Side-chain swaps in an antibody against a HicA toxin

The target is a HicA family toxin from a type II toxin-antitoxin system of Bacteroides, and the sequence shown may be one domain of it. The binder is an antibody Fv.

Target sequence: MKYTEFHRKITKNDWIFSHASGSHYFYKKEIKDKKGKVIEVIYSPPVPYHGAKEMPEPLRRAIARDMNLR

Starting design: VH: QVQLVQSGAEVKKPGSSVKVSCKASGGSFGDDEIHWVRQAPGQGLEWMGEIIPALDLKDYNQRFKGRVTITADESTSTAYMELSSLRSEDTAVYYCARRDSDDYGVYFDIWGQGTLVTVSS VL: DIVMTQTPLSLSVTPGQPASISCRSSQSLLFLYGYTDFHWYLQKPGQSPQLLIYEVSNRASGVPDRFSGSGSGTDFTLKISRVEAEDVGVYYCMQNTQRLETFGQGTKLEIK

In silico complex, binder last:
Amino acid sequence: MKYTEFHRKITKNDWIFSHASGSHYFYKKEIKDKKGKVIEVIYSPPVPYHGAKEMPEPLRRAIARDMNLR
Amino acid sequence: QVQLVQSGAEVKKPGSSVKVSCKASGGSFGDDEIHWVRQAPGQGLEWMGEIIPALDLKDYNQRFKGRVTITADESTSTAYMELSSLRSEDTAVYYCARRDSDDYGVYFDIWGQGTLVTVSS
Amino acid sequence: DIVMTQTPLSLSVTPGQPASISCRSSQSLLFLYGYTDFHWYLQKPGQSPQLLIYEVSNRASGVPDRFSGSGSGTDFTLKISRVEAEDVGVYYCMQNTQRLETFGQGTKLEIK
């Protein structure tokens, strides 16, 4: 999976871009109650970005697990 | 071979806006990071912000307090930086620079030629 | 913000002599996964900046081996073993280990 595709998958799993540092991008996820009100914000681990390059599979699996990506 | 070609020099009045273009030739524009850096006369370099066009992902230097808007058009391989509410201290050369999407290094490998923006009353 | 401080700000060198430029960061540039995203750029007169050294010590393509970079943590050094006339310009250190990306104030190298 390319880095671009992985970062798209992150946003499709309701993660919102927060900020970047170097080649690492940080996302946040808003936790909502039954009424849709934000009650908590969770922050991602650093997610590397190298565009169209293929993401190493061990790295992809580790980050996908940490971020609970489907 | 990737090149970044910027729009020409501009003279602006205080309080107005400027929009500088940066056209890429070659490469995979959408996946690249396009950064904007400025240099006031006789001064050093100041990072302004970035865009990843394919993700429409933008990040800004907060020192500009929302005066900077960075956009991209993948169909023309062109990035834009708009700076509003211009002040005399915004007189600078504005560069676009690329971090190659296919490189694991975190550095700007290609720079545009620069666009002089002069803000004077 | 990480402040990058270069020393000296100006350097006048006789051709063939060595030169050394220091850059100090206000915070350690070590990051997760062991990265140190610290770089040197050269801006020759009338030109855009161009990459010289990336990730502390790696020469960019086409950069002569008389240029070398070293350092870690907060202290970094660019060395030129023998300065040539084509080396004139302003040298900038830069970090992007941590947002905001920041540059040193520059070191102007001139031939004496």

Numbering is sequential along each chain. The site on the target spans two strands and their connecting turn (Phe17 to Tyr27), a loop (Pro46 to Lys53) and a helix bearing Thr4, His7 and Arg8. All structures and binding outcomes here are computed predictions, not measurements.

1. Does swapping light-chain Asp37 to Tyr push the predicted affinity up or down? Result: Up, by a large margin. In CDR-L1, Asp makes no steady target contact, whereas Tyr rests against target Ser21 and Gly22 and hydrogen bonds to His24. Light-chain Phe31 also gains contact with target Ser21. The longer aromatic side chain probably fills space beside the turn that Asp cannot reach. This mutant becomes the best design so far.

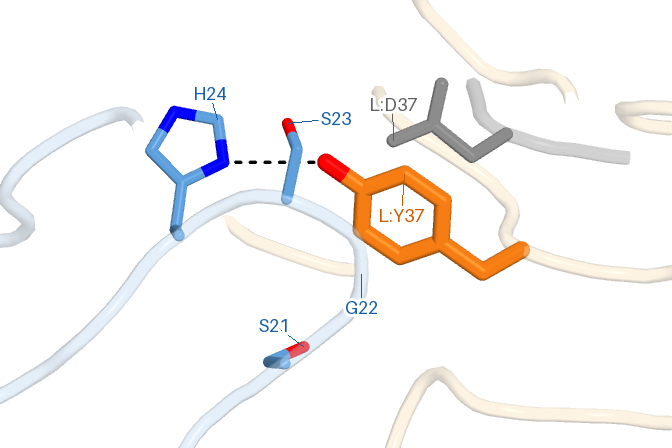
Light-chain Asp37 to Tyr beside target Ser21 to His24, with the old side chain gray, the new one orange and target residues blue. Dashes in these pictures mark polar contacts in a single prediction; the text counts only contacts that most of the models share.

2. Could heavy-chain Asp102 to Tyr cost the binder some of its grip? Result: Yes, the predicted grip loosens sharply. This CDR-H3 Asp only brushes target His50 and Lys53, and the mutant cannot be placed reliably, so its contacts are unknown. A small acid may suit this basic stretch better than a bulky ring. Asp stays.

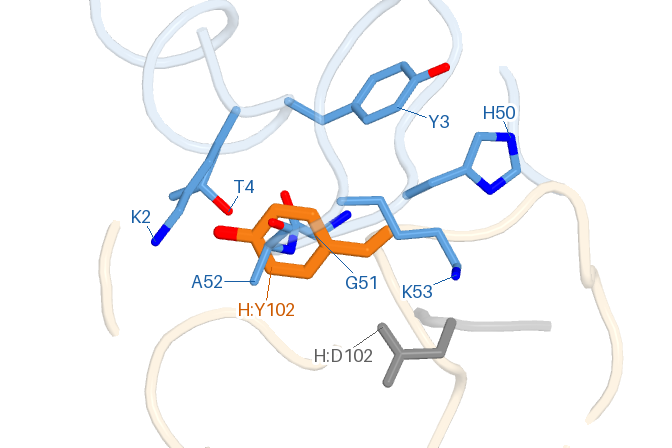
Heavy-chain Asp102 to Tyr, laid onto the earlier design's pose, near target His50 and Lys53.

3. Is light-chain Asn96 to His a gain, a loss or neutral for binding? Result: A predicted loss. This CDR-L3 residue keeps its backbone hydrogen bond to the backbone of target Gly22, and His adds packing there. The contacts do not explain the decline, though a ring may fit the antibody's own loop less well. The swap is dropped.

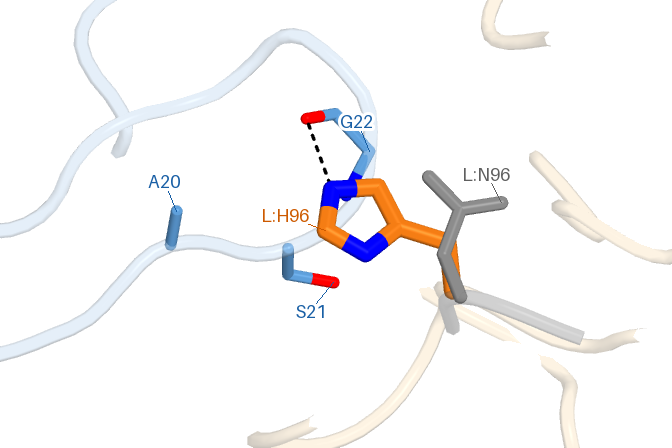
Light-chain Asn96 to His beside target Ala20, Ser21 and Gly22.

4. Is the heavy-chain Ile52 to Val mutant predicted to bind more strongly? Result: No, it appears comparable. Both branched side chains lie against target Tyr25 and Tyr49 from CDR-H2, so the extra carbon of Ile seems dispensable. Elsewhere, hydrogen bonds from heavy-chain Glu50 and Arg99 disappear, while heavy-chain Ser101 reaches target Tyr49 and light-chain Arg99 reaches target His19. Ile is retained.

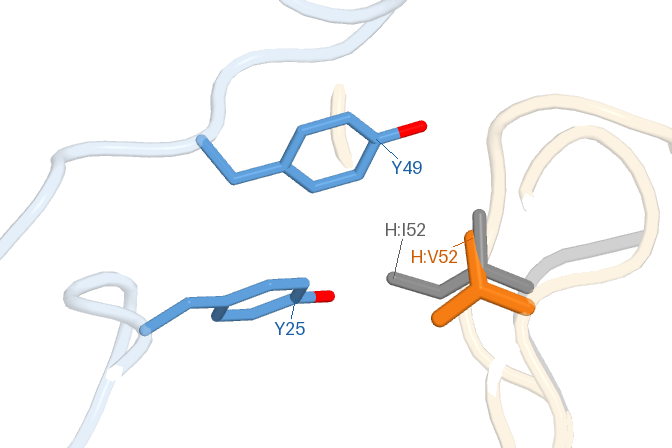
Heavy-chain Ile52 to Val with target Tyr25 and Tyr49.

5. How does heavy-chain Leu55 to Met affect the bound state? Result: The modelled complex is strongly destabilised. From CDR-H2, Leu touches target Thr4, His7, Arg8 and Tyr49, but Met keeps only His7 and Tyr49. Branched Leu probably covers the helix face in a way that slender, flexible Met cannot, although both are hydrophobic. Leu stays.

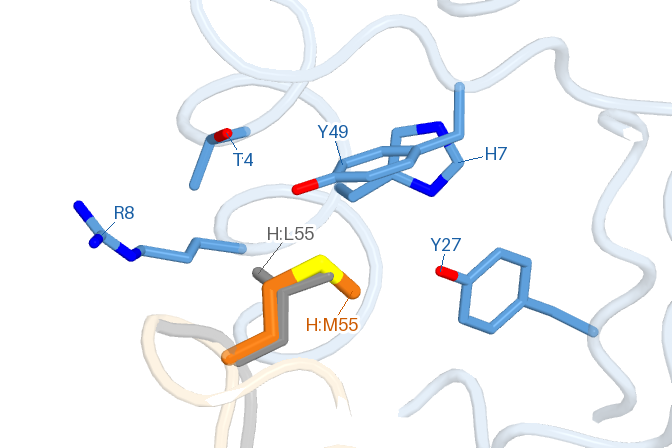
Heavy-chain Leu55 to Met among target Thr4, His7, Arg8 and Tyr49.

6. If we swap light-chain Phe31 to Met, should the binder improve? Result: No, expect a decline. The CDR-L1 ring lies against target Ser21, His24 and Phe26, while Met merely grazes Ser21. A flat aromatic face seems the better partner for the two target rings. Phe is kept.

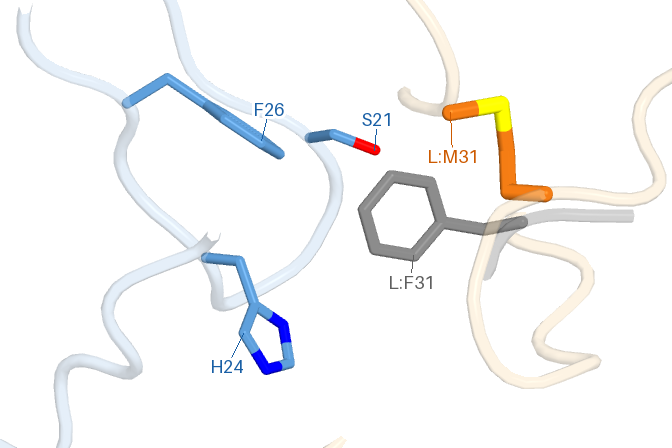
Light-chain Phe31 to Met near target Ser21, His24 and Phe26.

7. Which way does heavy-chain Leu57 to Phe move the predicted affinity? Result: Down. Either residue at this CDR-H2 position contacts target Phe17 and Tyr25, but in the mutant heavy-chain Glu33 no longer packs against that tyrosine. The larger ring finds no new partner and may disturb the fit nearby. Leu remains.

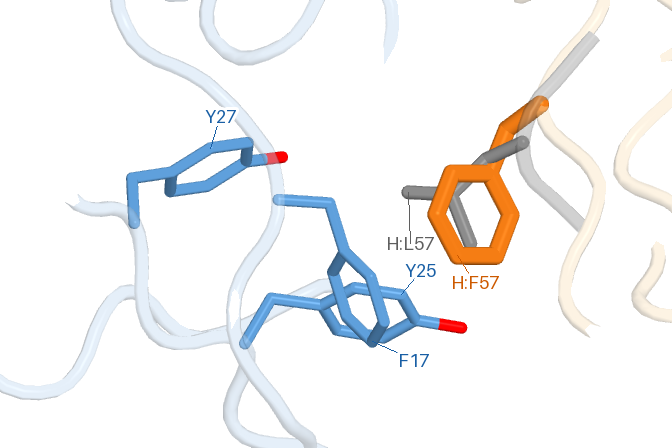
Heavy-chain Leu57 to Phe beside target Phe17, Tyr25 and Tyr27.

8. Could light-chain Tyr35 to Leu loosen the binder's grip? Result: No, the predicted grip stays about as before. The CDR-L1 Tyr leans on target His24, which Leu hardly reaches. That contact apparently contributes little, and the best design so far is unchanged.

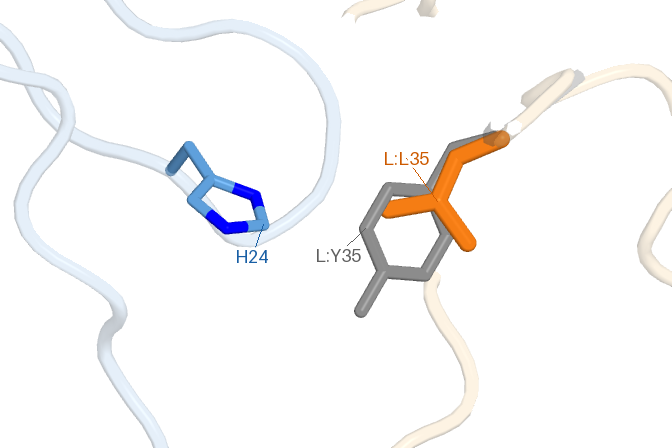
Light-chain Tyr35 to Leu next to target His24.

9. Does heavy-chain Ala54 to Glu count as a gain, a loss or neutral? Result: A large predicted loss. In CDR-H2, Ala just skims target Thr4 and Arg8, and the mutant yields no trustworthy pose. Although Glu might in principle pair with target Arg8, it may be too large for this space or be repelled by target Glu5. Ala stays.

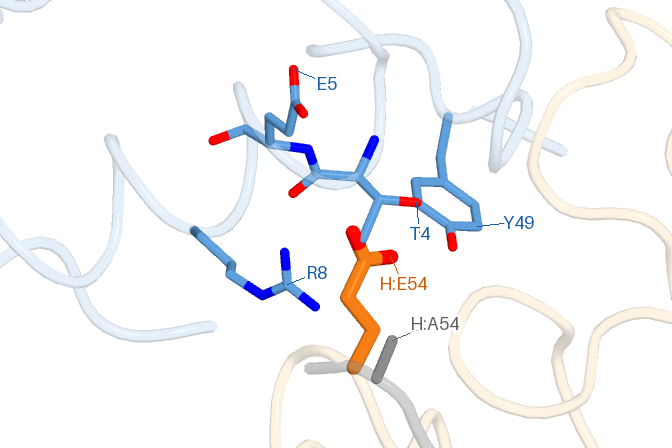
Heavy-chain Ala54 to Glu, laid onto the earlier design's pose, near target Thr4, Glu5 and Arg8.

10. Is stronger binding predicted for light-chain Asn96 to Leu? Result: No, it appears to bind more weakly. The backbone bond to target Gly22 survives, but light-chain Tyr37 loses its contact with target Ser21 and its hydrogen bond to His24. Heavy-chain Glu33 also loses its packing against target Tyr25. Position 96 may therefore matter through the way it seats other residues. The swap is discarded.

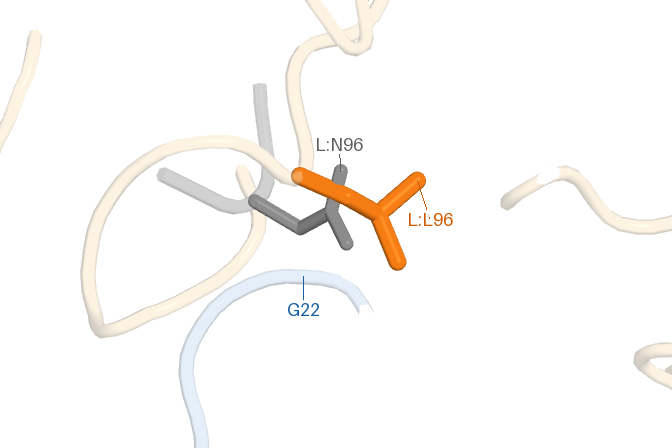
Light-chain Asn96 to Leu beside target Gly22.

11. What does heavy-chain Glu50 to Ser do to the bound state? Result: Its computed stability is essentially unaltered. The CDR-H2 Glu hydrogen bonds to target Tyr25, while Ser makes no lasting contact. Nearby packing shifts, with heavy-chain Leu57 gaining target Tyr27 and heavy-chain Leu55 losing target Tyr49. The bond seems expendable, perhaps because heavy-chain Glu33 also offers one to target Tyr25. Glu is retained.

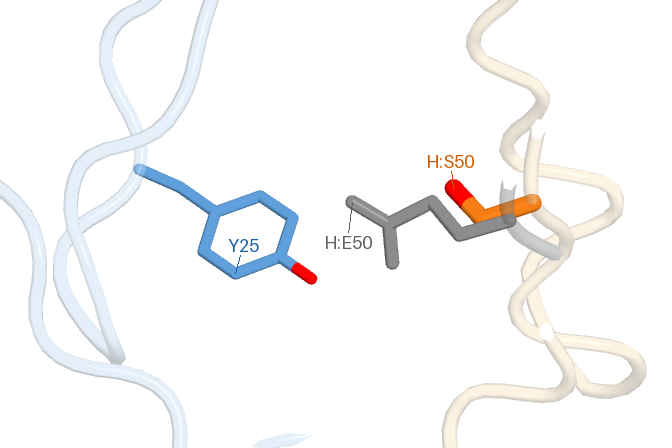
Heavy-chain Glu50 to Ser near target Tyr25.

12. Should we expect improvement from light-chain Asn96 to Ile? Result: No, expect a steep decline. The backbone bond to target Gly22 again holds, yet packing is lost between light-chain Phe31 and target Phe26, light-chain Tyr37 and target Ser21, and heavy-chain Glu33 and target Tyr25. Since His, Leu and Ile all fall short, compact, polar Asn probably supports the local loop arrangement best. It stays.

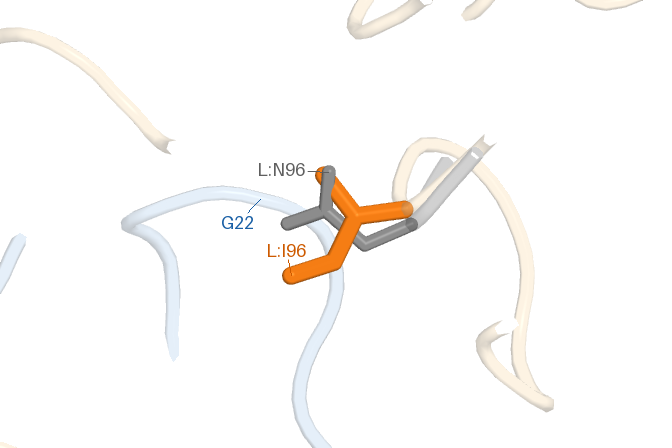
Light-chain Asn96 to Ile beside target Gly22.

13. Does light-chain Tyr37 to Thr raise or lower the predicted affinity? Result: It lowers it. Tyr covers target Ser21 and Gly22 and hydrogen bonds to His24, whereas Thr only grazes Gly22. Thr has a hydroxyl too but, like the original Asp, seems too short to span the gap. Tyr is kept.

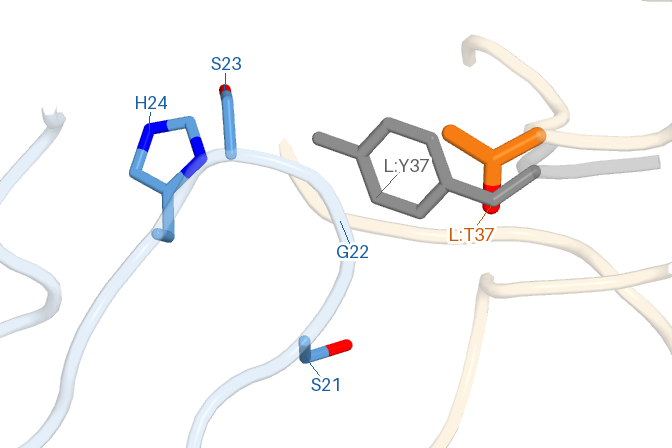
Light-chain Tyr37 to Thr with target Ser21, Gly22, Ser23 and His24.

14. Might heavy-chain Asp31 to Phe weaken the hold on the target? Result: No, the modelled hold is much the same. In CDR-H1, Phe trades a hydrogen bond to target Thr4 for packing against it, while keeping the Gly51 and Ala52 contacts and the backbone bond to Tyr49. Heavy-chain Ser101 and Tyr107 also gain contacts, which may help offset the lost bond. Asp remains.

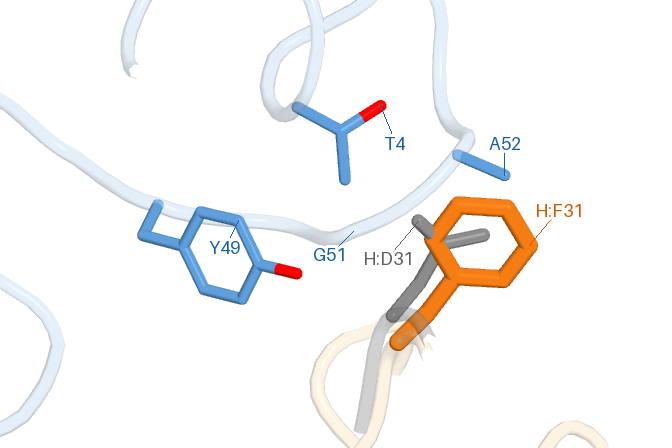
Heavy-chain Asp31 to Phe among target Thr4, Tyr49, Gly51 and Ala52.

15. How should light-chain Tyr35 to Phe be labelled: gain, loss or neutral? Result: Neutral, by prediction. Both rings rest on target His24, so the hydroxyl seems unnecessary. Together with the Leu mutant, this suggests a tolerant position. The best design so far keeps Tyr.

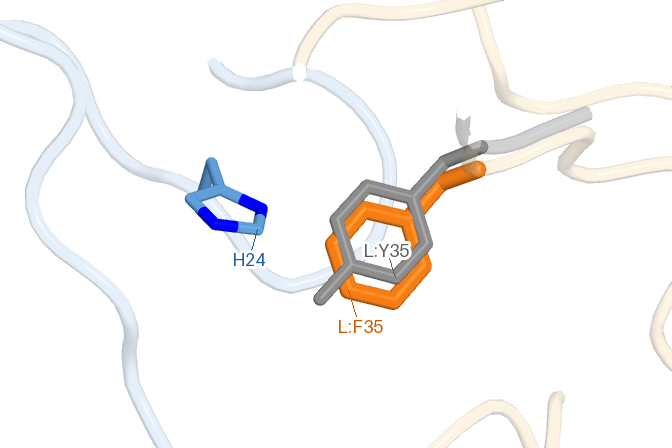
Light-chain Tyr35 to Phe next to target His24.

16. Is the heavy-chain Asp100 to Tyr mutant predicted to bind more strongly? Result: Yes, far more strongly. This CDR-H3 Asp has no stable target contact, and Tyr only brushes target Lys53. Elsewhere, heavy-chain Asp31, Glu33 and Glu50 gain packing against target Thr4, Tyr49 and Tyr25 respectively, while heavy-chain Arg99 and Tyr104 lose contacts. So light a touch hardly explains the gain, which may come from a resettling of the loop. The swap is carried forward alongside light-chain Tyr37.

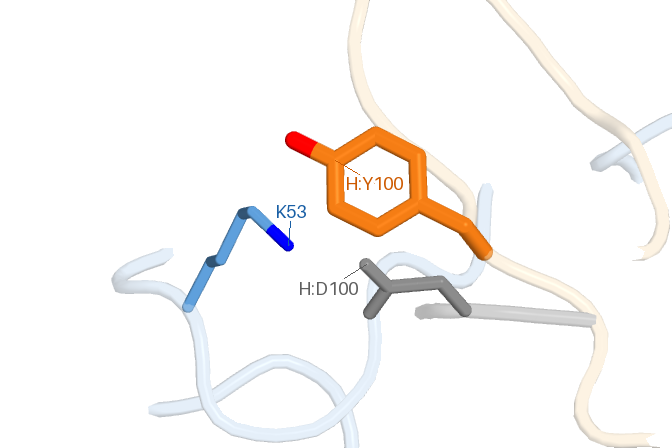
Heavy-chain Asp100 to Tyr near target Lys53.

17. What is the impact of heavy-chain Asp31 to Arg on the bound state? Result: It is predicted to be greatly destabilised. Asp hydrogen bonds to target Thr4, bonds through its backbone to Tyr49 and touches Gly51 and Ala52, while the mutant's placement is uncertain. Because Phe was tolerated, losing the acid is unlikely to be the whole cause, and a positive charge near target Lys2 may be unwelcome. Asp stays.

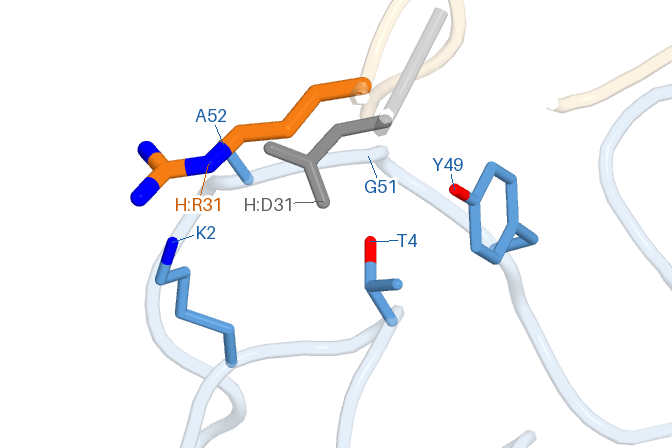
Heavy-chain Asp31 to Arg, laid onto the earlier design's pose, near target Lys2, Thr4 and Tyr49.

18. If we introduce heavy-chain Val106 to Ser, should the binder improve? Result: Yes, improvement is expected. In CDR-H3, Val touches target Ser23, while Ser meets both Gly22 and Ser23, perhaps because a small polar residue nestles closer to the turn. Heavy-chain Asp102 trades packing against target Lys53 for a backbone bond to His50, and light-chain Tyr33 and Tyr35 gain packing, though heavy-chain Arg99 loses a bond to target Gly22. The swap is kept.

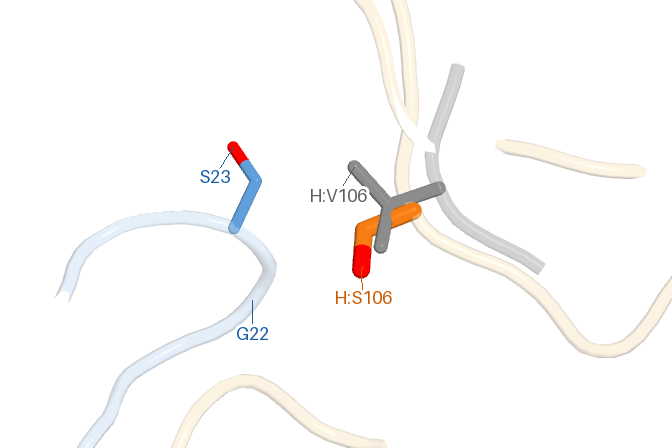
Heavy-chain Val106 to Ser beside target Gly22 and Ser23.

The best design overall combines light-chain Asp37 to Tyr, heavy-chain Asp100 to Tyr and heavy-chain Val106 to Ser. It is predicted to bind far better than the start, and its interface is modelled with confidence.

Final design: VH: QVQLVQSGAEVKKPGSSVKVSCKASGGSFGDDEIHWVRQAPGQGLEWMGEIIPALDLKDYNQRFKGRVTITADESTSTAYMELSSLRSEDTAVYYCARRYSDDYGSYFDIWGQGTLVTVSS VL: DIVMTQTPLSLSVTPGQPASISCRSSQSLLFLYGYTYFHWYLQKPGQSPQLLIYEVSNRASGVPDRFSGSGSGTDFTLKISRVEAEDVGVYYCMQNTQRLETFGQGTKLEIK

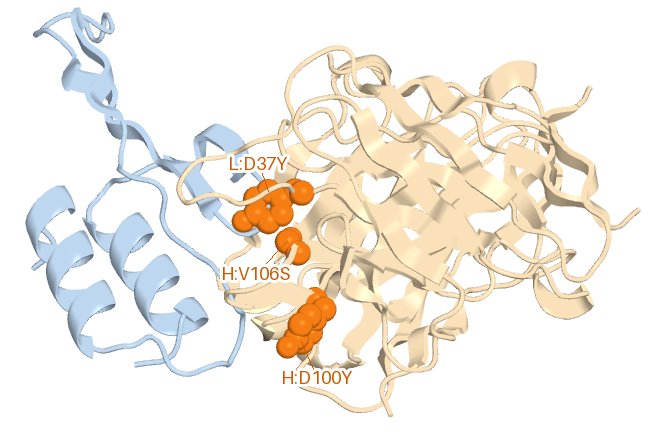
The whole final complex, with the target pale blue, the binder pale orange and side chains that differ from the start as orange spheres.

At the target's Ser21 to His24 turn and neighbouring Phe26, the predictions favor aromatic reach from light-chain Tyr37 and Phe31, with compact polar residues at light-chain Asn96 and heavy-chain Ser106. Against the target's helix, Phe17, Tyr25 and Tyr49, they favor branched aliphatic side chains: Leu at heavy-chain 55 and 57, and Ile or Val at 52. Near target His50 and Lys53, they prefer heavy-chain Tyr100 and Asp102. Light-chain 35 tolerates Leu or Phe, heavy-chain 50 tolerates Ser, and heavy-chain 31 tolerates Phe.

The predictions argue against short side chains at light-chain 37, bulkier ones at light-chain 96, and Met in place of light-chain Phe31 or heavy-chain Leu55. On the heavy chain they also disfavor Arg at 31, Glu at 54, Phe at 57 and Tyr at 102.